# Fitting a minibinder to an AraC/XylS-type helix-turn-helix protein

A surface rich in arginine and lysine poses a chemical problem: its charges are comfortable in water, so a binder must repay any it buries while also fitting the nonpolar patches between them. The target here, a bacterial HTH araC/xylS-type domain-containing protein, offers such a surface, along with a glycine-rich N-terminal segment. All structures are computed, and each change in binding reflects how a structure prediction model rates that variant's interface, with nothing measured.

Target sequence: MDGIAIGTDVVGEGKGAGRHPDSKLDGQAPTPTSGLPQARLQRVTQHIQSNLHRGLPLAELSAVVNMSPYHFARLFKRSTSVPPHRFVVRQRIDAAATLLTDPEWSIQAIAKAVGFRRASHFTNTFRRITGATPSVYRNRRRGK

Starting minibinder: MEVEYIKLDGYYLIVEVKTEDGKELEGKAEIDSPDDFDYESGDVEVEYDGKKYEIMLALKRKDGKLYVRYDIDEIQ

The two are predicted to dock like this:
Amino acid sequence: MDGIAIGTDVVGEGKGAGRHPDSKLDGQAPTPTSGLPQARLQRVTQHIQSNLHRGLPLAELSAVVNMSPYHFARLFKRSTSVPPHRFVVRQRIDAAATLLTDPEWSIQAIAKAVGFRRASHFTNTFRRITGATPSVYRNRRRGK
Amino acid sequence: MEVEYIKLDGYYLIVEVKTEDGKELEGKAEIDSPDDFDYESGDVEVEYDGKKYEIMLALKRKDGKLYVRYDIDEIQ
Repeated sequence: MDGIAIGTDVVGEGKGAGRHPDSKLDGQAPTPTSGLPQARLQRVTQHIQSNLHRGLPLAELSAVVNMSPYHFARLFKRSTSVPPHRFVVRQRIDAAATLLTDPEWSIQAIAKAVGFRRASHFTNTFRRITGATPSVYRNRRRGK
Repeated sequence: MEVEYIKLDGYYLIVEVKTEDGKELEGKAEIDSPDDFDYESGDVEVEYDGKKYEIMLALKRKDGKLYVRYDIDEIQ
């Protein structure tokens, strides 16, 4: 099976509220503020930064600040200008760039340490964000 | 525009979108774990009429169904 189509089972809605039975709770029709309160933003960003090595599903992040996942994602994006998943990926790439300065770390080991399961995905993502593969990035800084 | 559906194809999340004028678009993002049916969030980009749009996805599986909530925003 090369892929899974999720066609007619997709319950989607633009700009916010979904048709998920639990997500149809009208208490989540926000009068939006600019984003997350600063204390909640600080808690979730600290949680992300302390746990980059492992999976950080949206449900876990939203629970840190006691919100439903989708509502959290919207407010997080308003606060940071990026979705939670993209924020996590950027934090991982930044951490990887620091580890690349240590020649004792293999590229594969760095990928695992910052939370990627596949070295190829790490390399592709690192290049997309930084403009260079991890190997090229390392060579420019230390020569190998 | 509206998400029409989502599929996982190998290590790629593919999102099909239909615009108000009936055009169909495809967004694609590489994912890390295609066998993890608990995939809860992702984001893909599409281009339409010279503008970029980001589709933020929140996914939830309940009672054998996949529920998708999403937000589409123009980005620069």

The binder lays its strands across the target's helices. Replacements are always in the binder, and each trial is made on the best design so far and compared with it.

## The basic patches

Trial 1 is D32N/E45D. The binder's loop residue D32 hydrogen-bonds to target R117, R118 and H121, while E45, on strand 4, forms a salt bridge with target R86. The pair is predicted to destabilize the complex greatly, leaving no reliable binding geometry. Removing one charge and shortening the reach of another could each matter beside arginines.

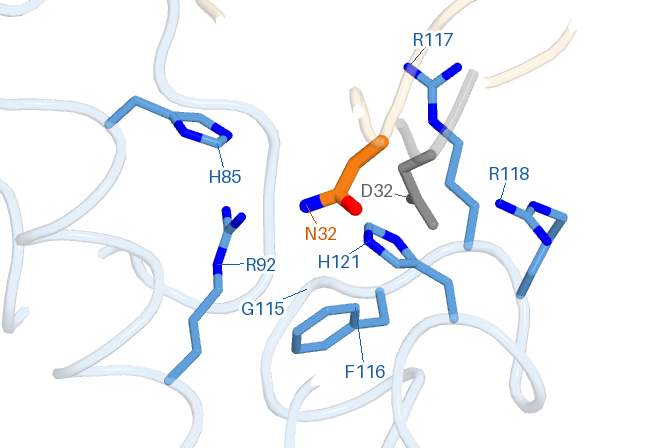
D32N is overlaid on the earlier pose near target R117, R118 and H121, with the old side chain gray, the new one orange and target residues blue. Throughout, dashed lines are the polar contacts of just the one model drawn; the text goes by what most predictions agree on, which may be fewer bonds.

Trial 2 combines E30K/Y67I. Binder E30, on strand 3, pairs with target R118 and contacts H121 and N124; binder Y67, on strand 6, rests against target V11. A large destabilization is predicted, and the binder cannot be placed with confidence. Lysine facing arginine suggests repulsion, though the lost ring may contribute.

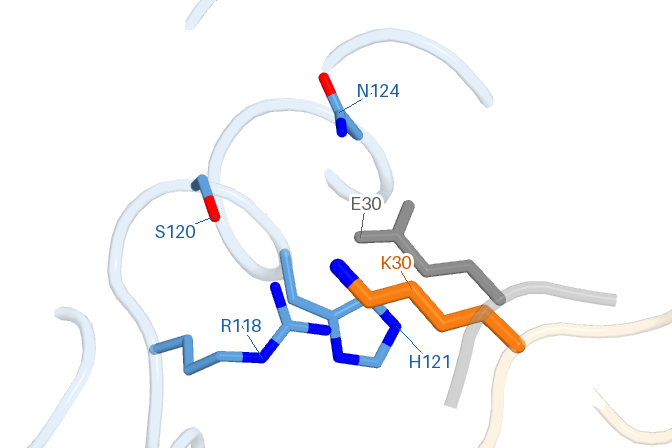
E30K is overlaid on the earlier pose beside target R118, H121 and N124.

## The N-terminal segment and the edge of the sheet

Trial 3 makes D9E on strand 1, where the aspartate has no lasting target contact. Predicted stability is essentially unchanged, so aspartate stays. The glutamate only grazes target G3, and binder D71 gains a hydrogen bond to target Y70. This peripheral position seems to accept either acid.

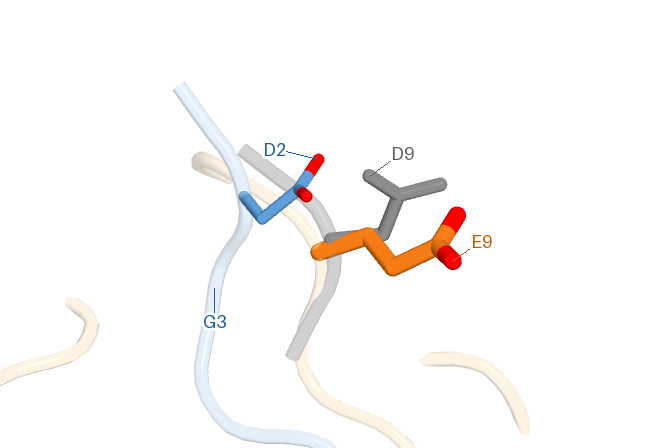
D9E is shown near target D2 and G3.

In trial 4, E40F/K60R, binder E40 on strand 4 starts with a hydrogen bond to the backbone of target A59, while K60 on strand 5 has no steady partner. The combination is predicted to destabilize the complex. Neither new side chain settles against the target. Phenylalanine cannot replace the hydrogen bond, which may outweigh small contacts gained elsewhere.

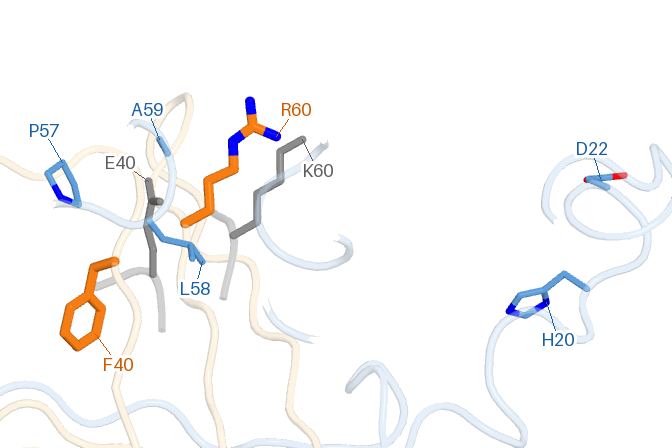
E40F and K60R are shown with target H20, D22, P57, L58 and A59.

Trial 5 tests Y5D/G42R. Binder Y5, on strand 1, brushes target I6, and G42, on strand 4, lightly meets target H85. Together they are predicted to stabilize the complex, and both are carried forward. D5 only skims target T8, but R42 lies against target H85 and hydrogen-bonds to it. The binder shifts, its Y39 making a backbone hydrogen bond with target L58 as its I31 and D32 give up bonds to target R118. Arginine plausibly reaches a partner that glycine cannot, although neither replacement is tested alone.

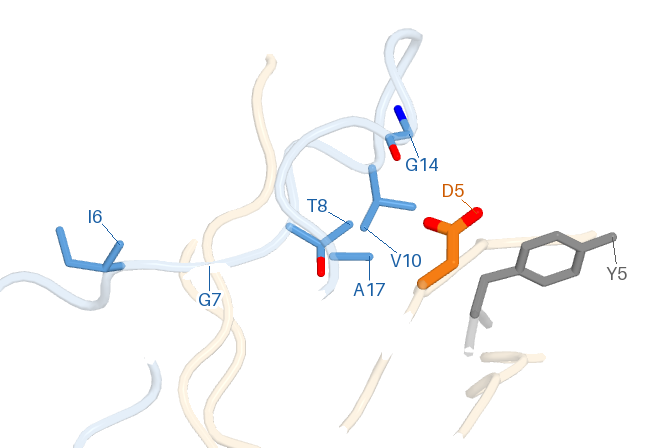
Y5D is shown near target I6, T8 and V10.

Trial 6 is S33L/E40S. The binder's loop residue S33 hydrogen-bonds to target R117, and E40 now leans on target P57. The prediction is a less stable complex. L33 touches target R117 without a hydrogen bond, and S40 scarcely reaches target P57 and L58. Either the missing polar bond or the thinner packing could be responsible.

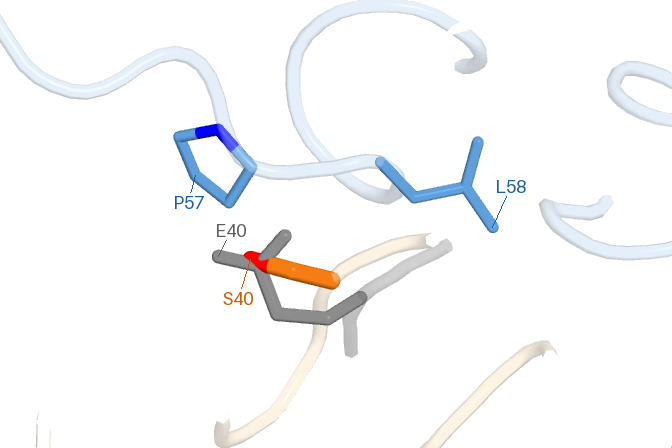
E40S is shown beside target P57 and L58.

Trial 7 introduces I6V on strand 1, where the isoleucine contacts target T8. Predicted stability holds about level, and isoleucine is retained. In a shifted pose, the valine meets target I6 instead, suggesting that either branched side chain can fit this segment.

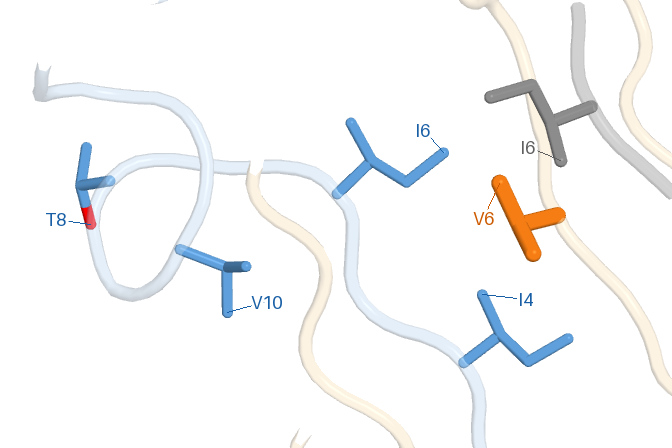
I6V is shown among target I4, I6, T8 and V10.

## The central helical face

Trial 8 joins E40G/E45K, changing the binder residues that contact target P57 and R86, respectively. This is predicted to destabilize the complex severely, and no dependable arrangement emerges. Lysine would put like charges where a salt bridge stood, while glycine removes packing and may loosen the strand.

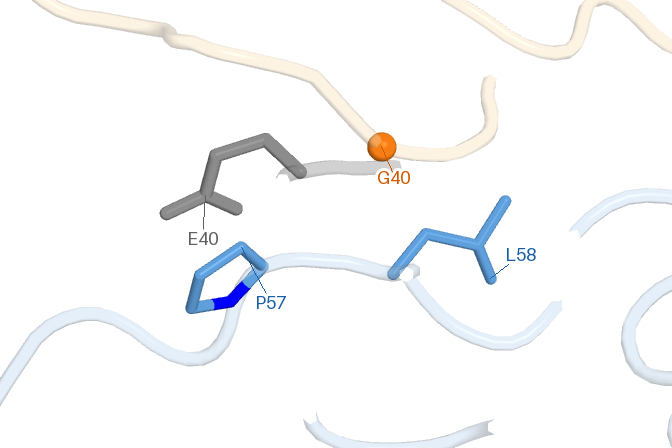
E40G is shown with target P57 and L58.

Trial 9 makes S41Q on strand 4, where the serine sits against target L58. The model predicts no appreciable change, so serine remains. Glutamine keeps that contact, reaches target P84 and hydrogen-bonds to the backbone of target H85. Binder D43 loses packing against target R86, however, which may offset the additions.

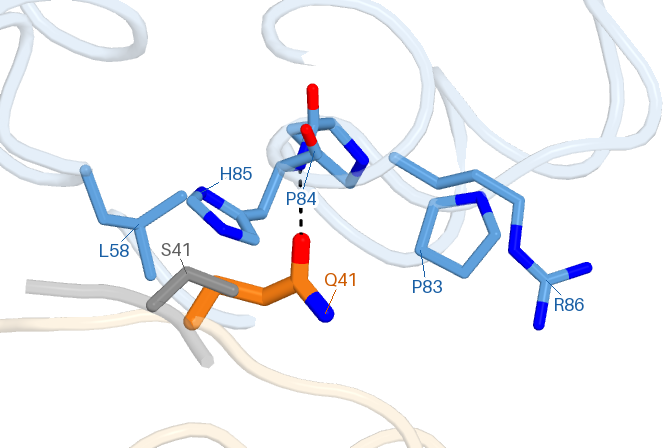
S41Q is shown with target L58, P84, H85 and R86.

Trial 10 is D32E/E54K. Binder D32 contacts target R117 and hydrogen-bonds to H121; binder E54, on strand 5, forms salt bridges with target K77 and R86. Predicted stability falls sharply, and the binder's placement becomes uncertain. A lysine between positive residues is the likelier cause, though the longer acid at position 32 may also fit poorly.

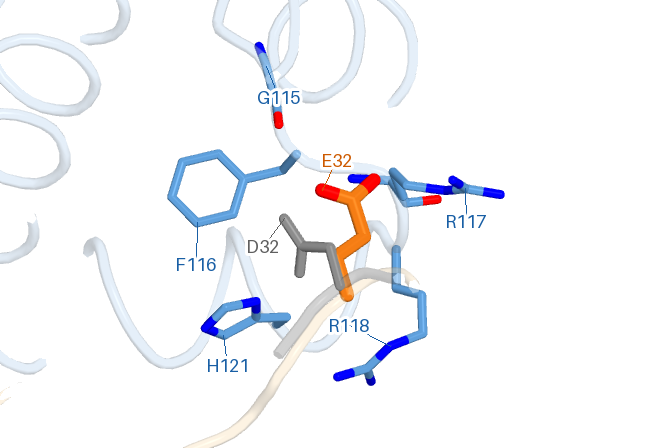
D32E is overlaid on the earlier pose near target R117, R118 and H121.

In trial 11, E40P/V68A, binder E40 rests on target P57, and V68 on strand 6 makes a backbone hydrogen bond with target G7. These replacements are predicted to destabilize the complex. P40 still meets target P57, but A68 has no steady contact and binder Y39 no longer nestles against target L58. Proline and alanine both suit strands less than valine does, so the strands may present their backbones less well.

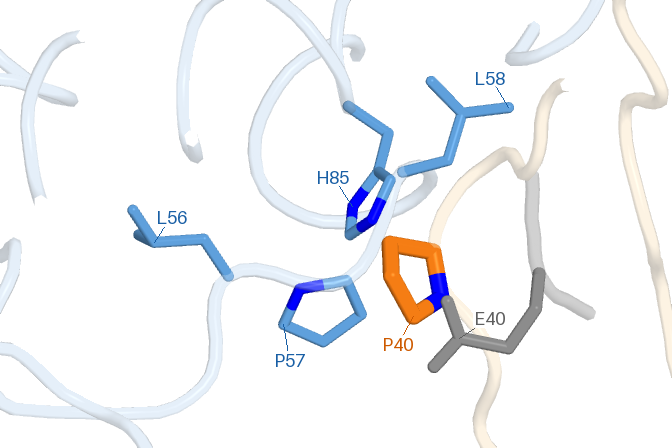
E40P is shown near target L56, P57, L58 and H85.

Trial 12 pairs I6W/M56R. Binder I6 touches target T8, while M56 on strand 5 lies among target A73, R74, K77 and P83. A large destabilization is predicted, with no trustworthy docking. Methionine can cover the nonpolar stems of basic residues, whereas arginine would bring its own charge among them. Tryptophan's bulk may add a separate problem.

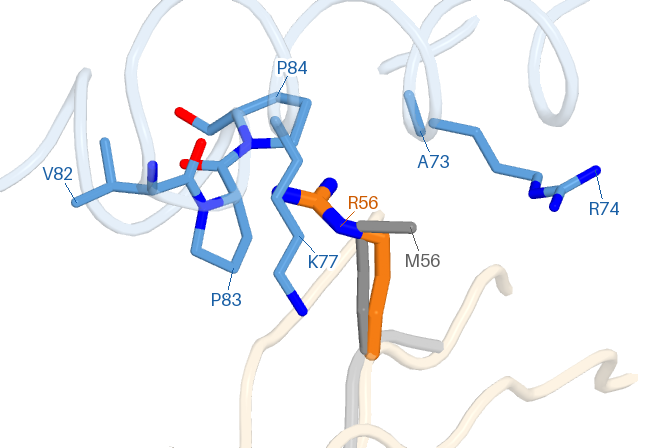
M56R is overlaid on the earlier pose among target A73, R74, K77 and P83.

## Strand 6 and the surrounding surface

Trial 13 makes K65T on strand 6, where the lysine contacts target D9. This single replacement is predicted to stabilize the complex and joins the best design so far. The pose shifts: T65 meets target G3, binder G64 forms backbone hydrogen bonds with target D2 and G3, and binder L66 contacts target M1. Threonine favors strand conformations, so it may help the target's N-terminal segment pair along this strand.

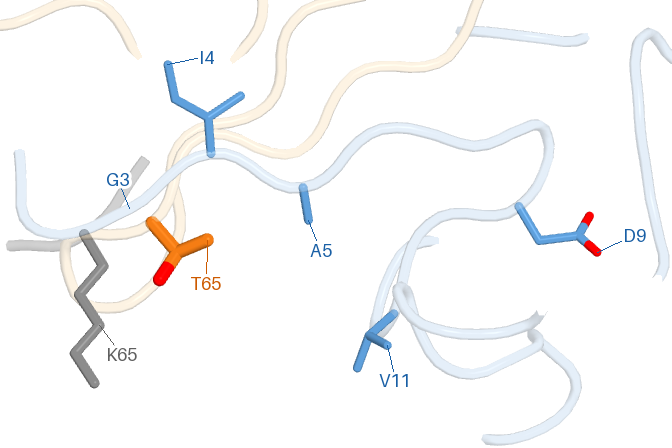
K65T is shown with target G3, I4, A5, D9 and V11.

Trial 14 applies I6V to this updated design, whose isoleucine brushes target I4 and I6. The complex is predicted to be about as stable as before, and the replacement is not kept. Valine just reaches target V10, and binder G64 loses its bonds to target D2 and G3. Those bonds therefore seem unlikely to explain the benefit of K65T by themselves.

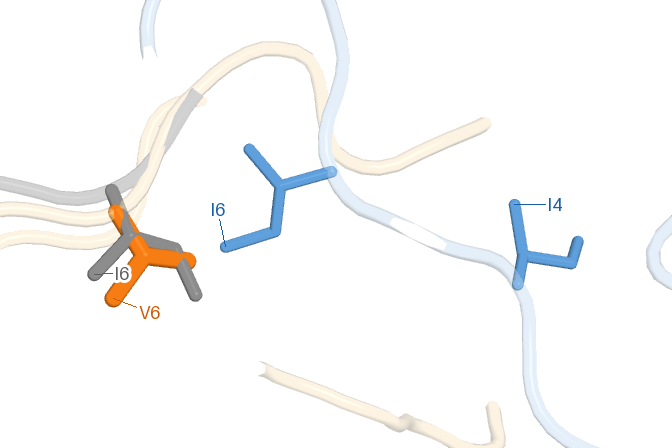
I6V is shown near target I4 and I6.

Trial 15 is E24I/F37S, on strand 3 and in a loop, where neither residue now has a steady target contact. The variant is predicted to destabilize the complex. The new side chains also lack partners, so their contacts offer no explanation. The effect may be indirect, since the binder shifts and its E30 and D32 lose a hydrogen bond to target H121 and a salt bridge to target R118, respectively.

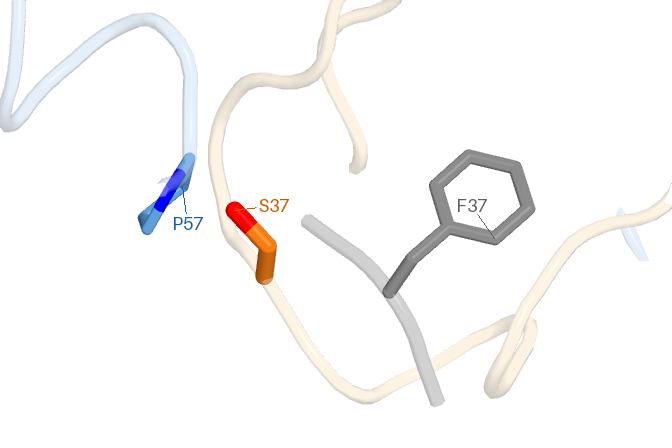
F37S is shown with target P57.

Trial 16 combines R42A/Y70I. Binder R42 hydrogen-bonds to target H85; binder Y70, on strand 6, touches target I6 and makes a backbone hydrogen bond to the target's own Y70. The predicted destabilization is large. A42 only grazes target H85, and I70 makes slight contact with target Y70. Both smaller side chains probably leave packing and bonding unfulfilled, but their shares cannot be separated.

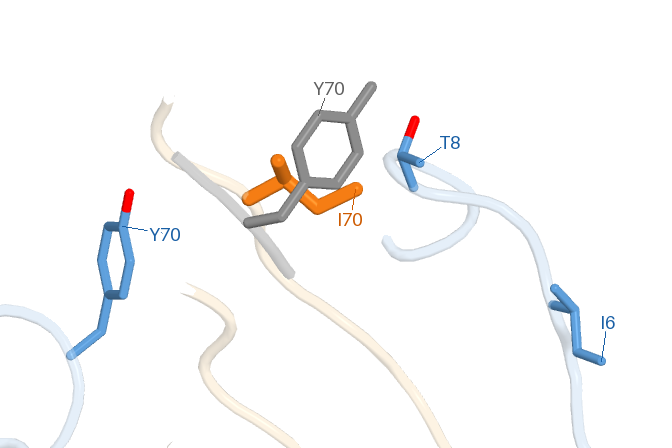
Y70I is shown near target I6, T8 and Y70.

Trial 17 tests E40V/Y67V, where binder E40 meets target P57 and binder Y67 covers target A5. The pair is predicted to make the complex less stable. V40 keeps the proline contact, but V67 merely brushes target D9, and binder D32 and S33 lose their bonds to target R118 and R117. The smaller side chain at position 67 may support the N-terminal segment less well.

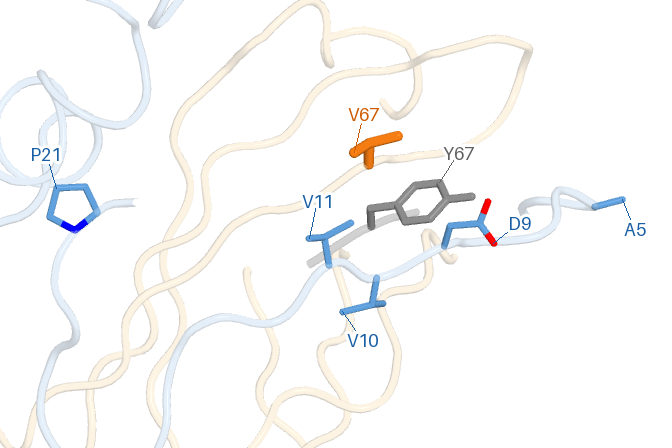
Y67V is shown with target A5, D9, V10 and V11.

## The interface as a whole

The best design overall carries Y5D/G42R/K65T. Its complex is predicted to be far more stable than the starting one, with a confidently modelled interface.

Final minibinder: MEVEDIKLDGYYLIVEVKTEDGKELEGKAEIDSPDDFDYESRDVEVEYDGKKYEIMLALKRKDGTLYVRYDIDEIQ

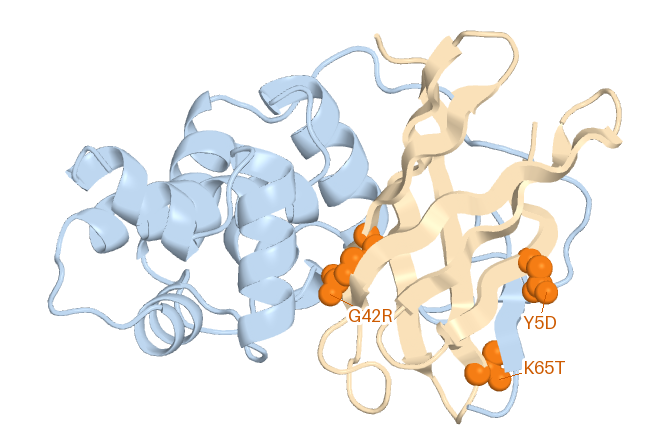
The final complex shows the target in pale blue and the binder in pale orange, with side chains that differ from the start as orange spheres.

The predictions favor acids opposite the target's basic patches: binder D43, E45, E54 and D73 around target K77 and R86, and binder E30 and D32 around target R118 and H121. Between the charges, they favor nonpolar packing from binder M56 near target A73 and P83, and from binder Y39 at target L58. A long hydrogen-bonding side chain, binder R42, appears to suit target H85.

Along the target's N-terminal segment, the predictions favor backbone pairing with binder L66 and V68, threonine at position 65, and keeping binder Y67 and Y70. Binder positions 6, 9 and 41 tolerate the modest changes tried singly, without predicted gain.

The predictions argue against positive charge at binder positions 30, 45, 54 and 56, and for caution in replacing E40. Those warnings all come from paired replacements, so each remains an inference. Only K65T is predicted to stabilize the complex when tested alone.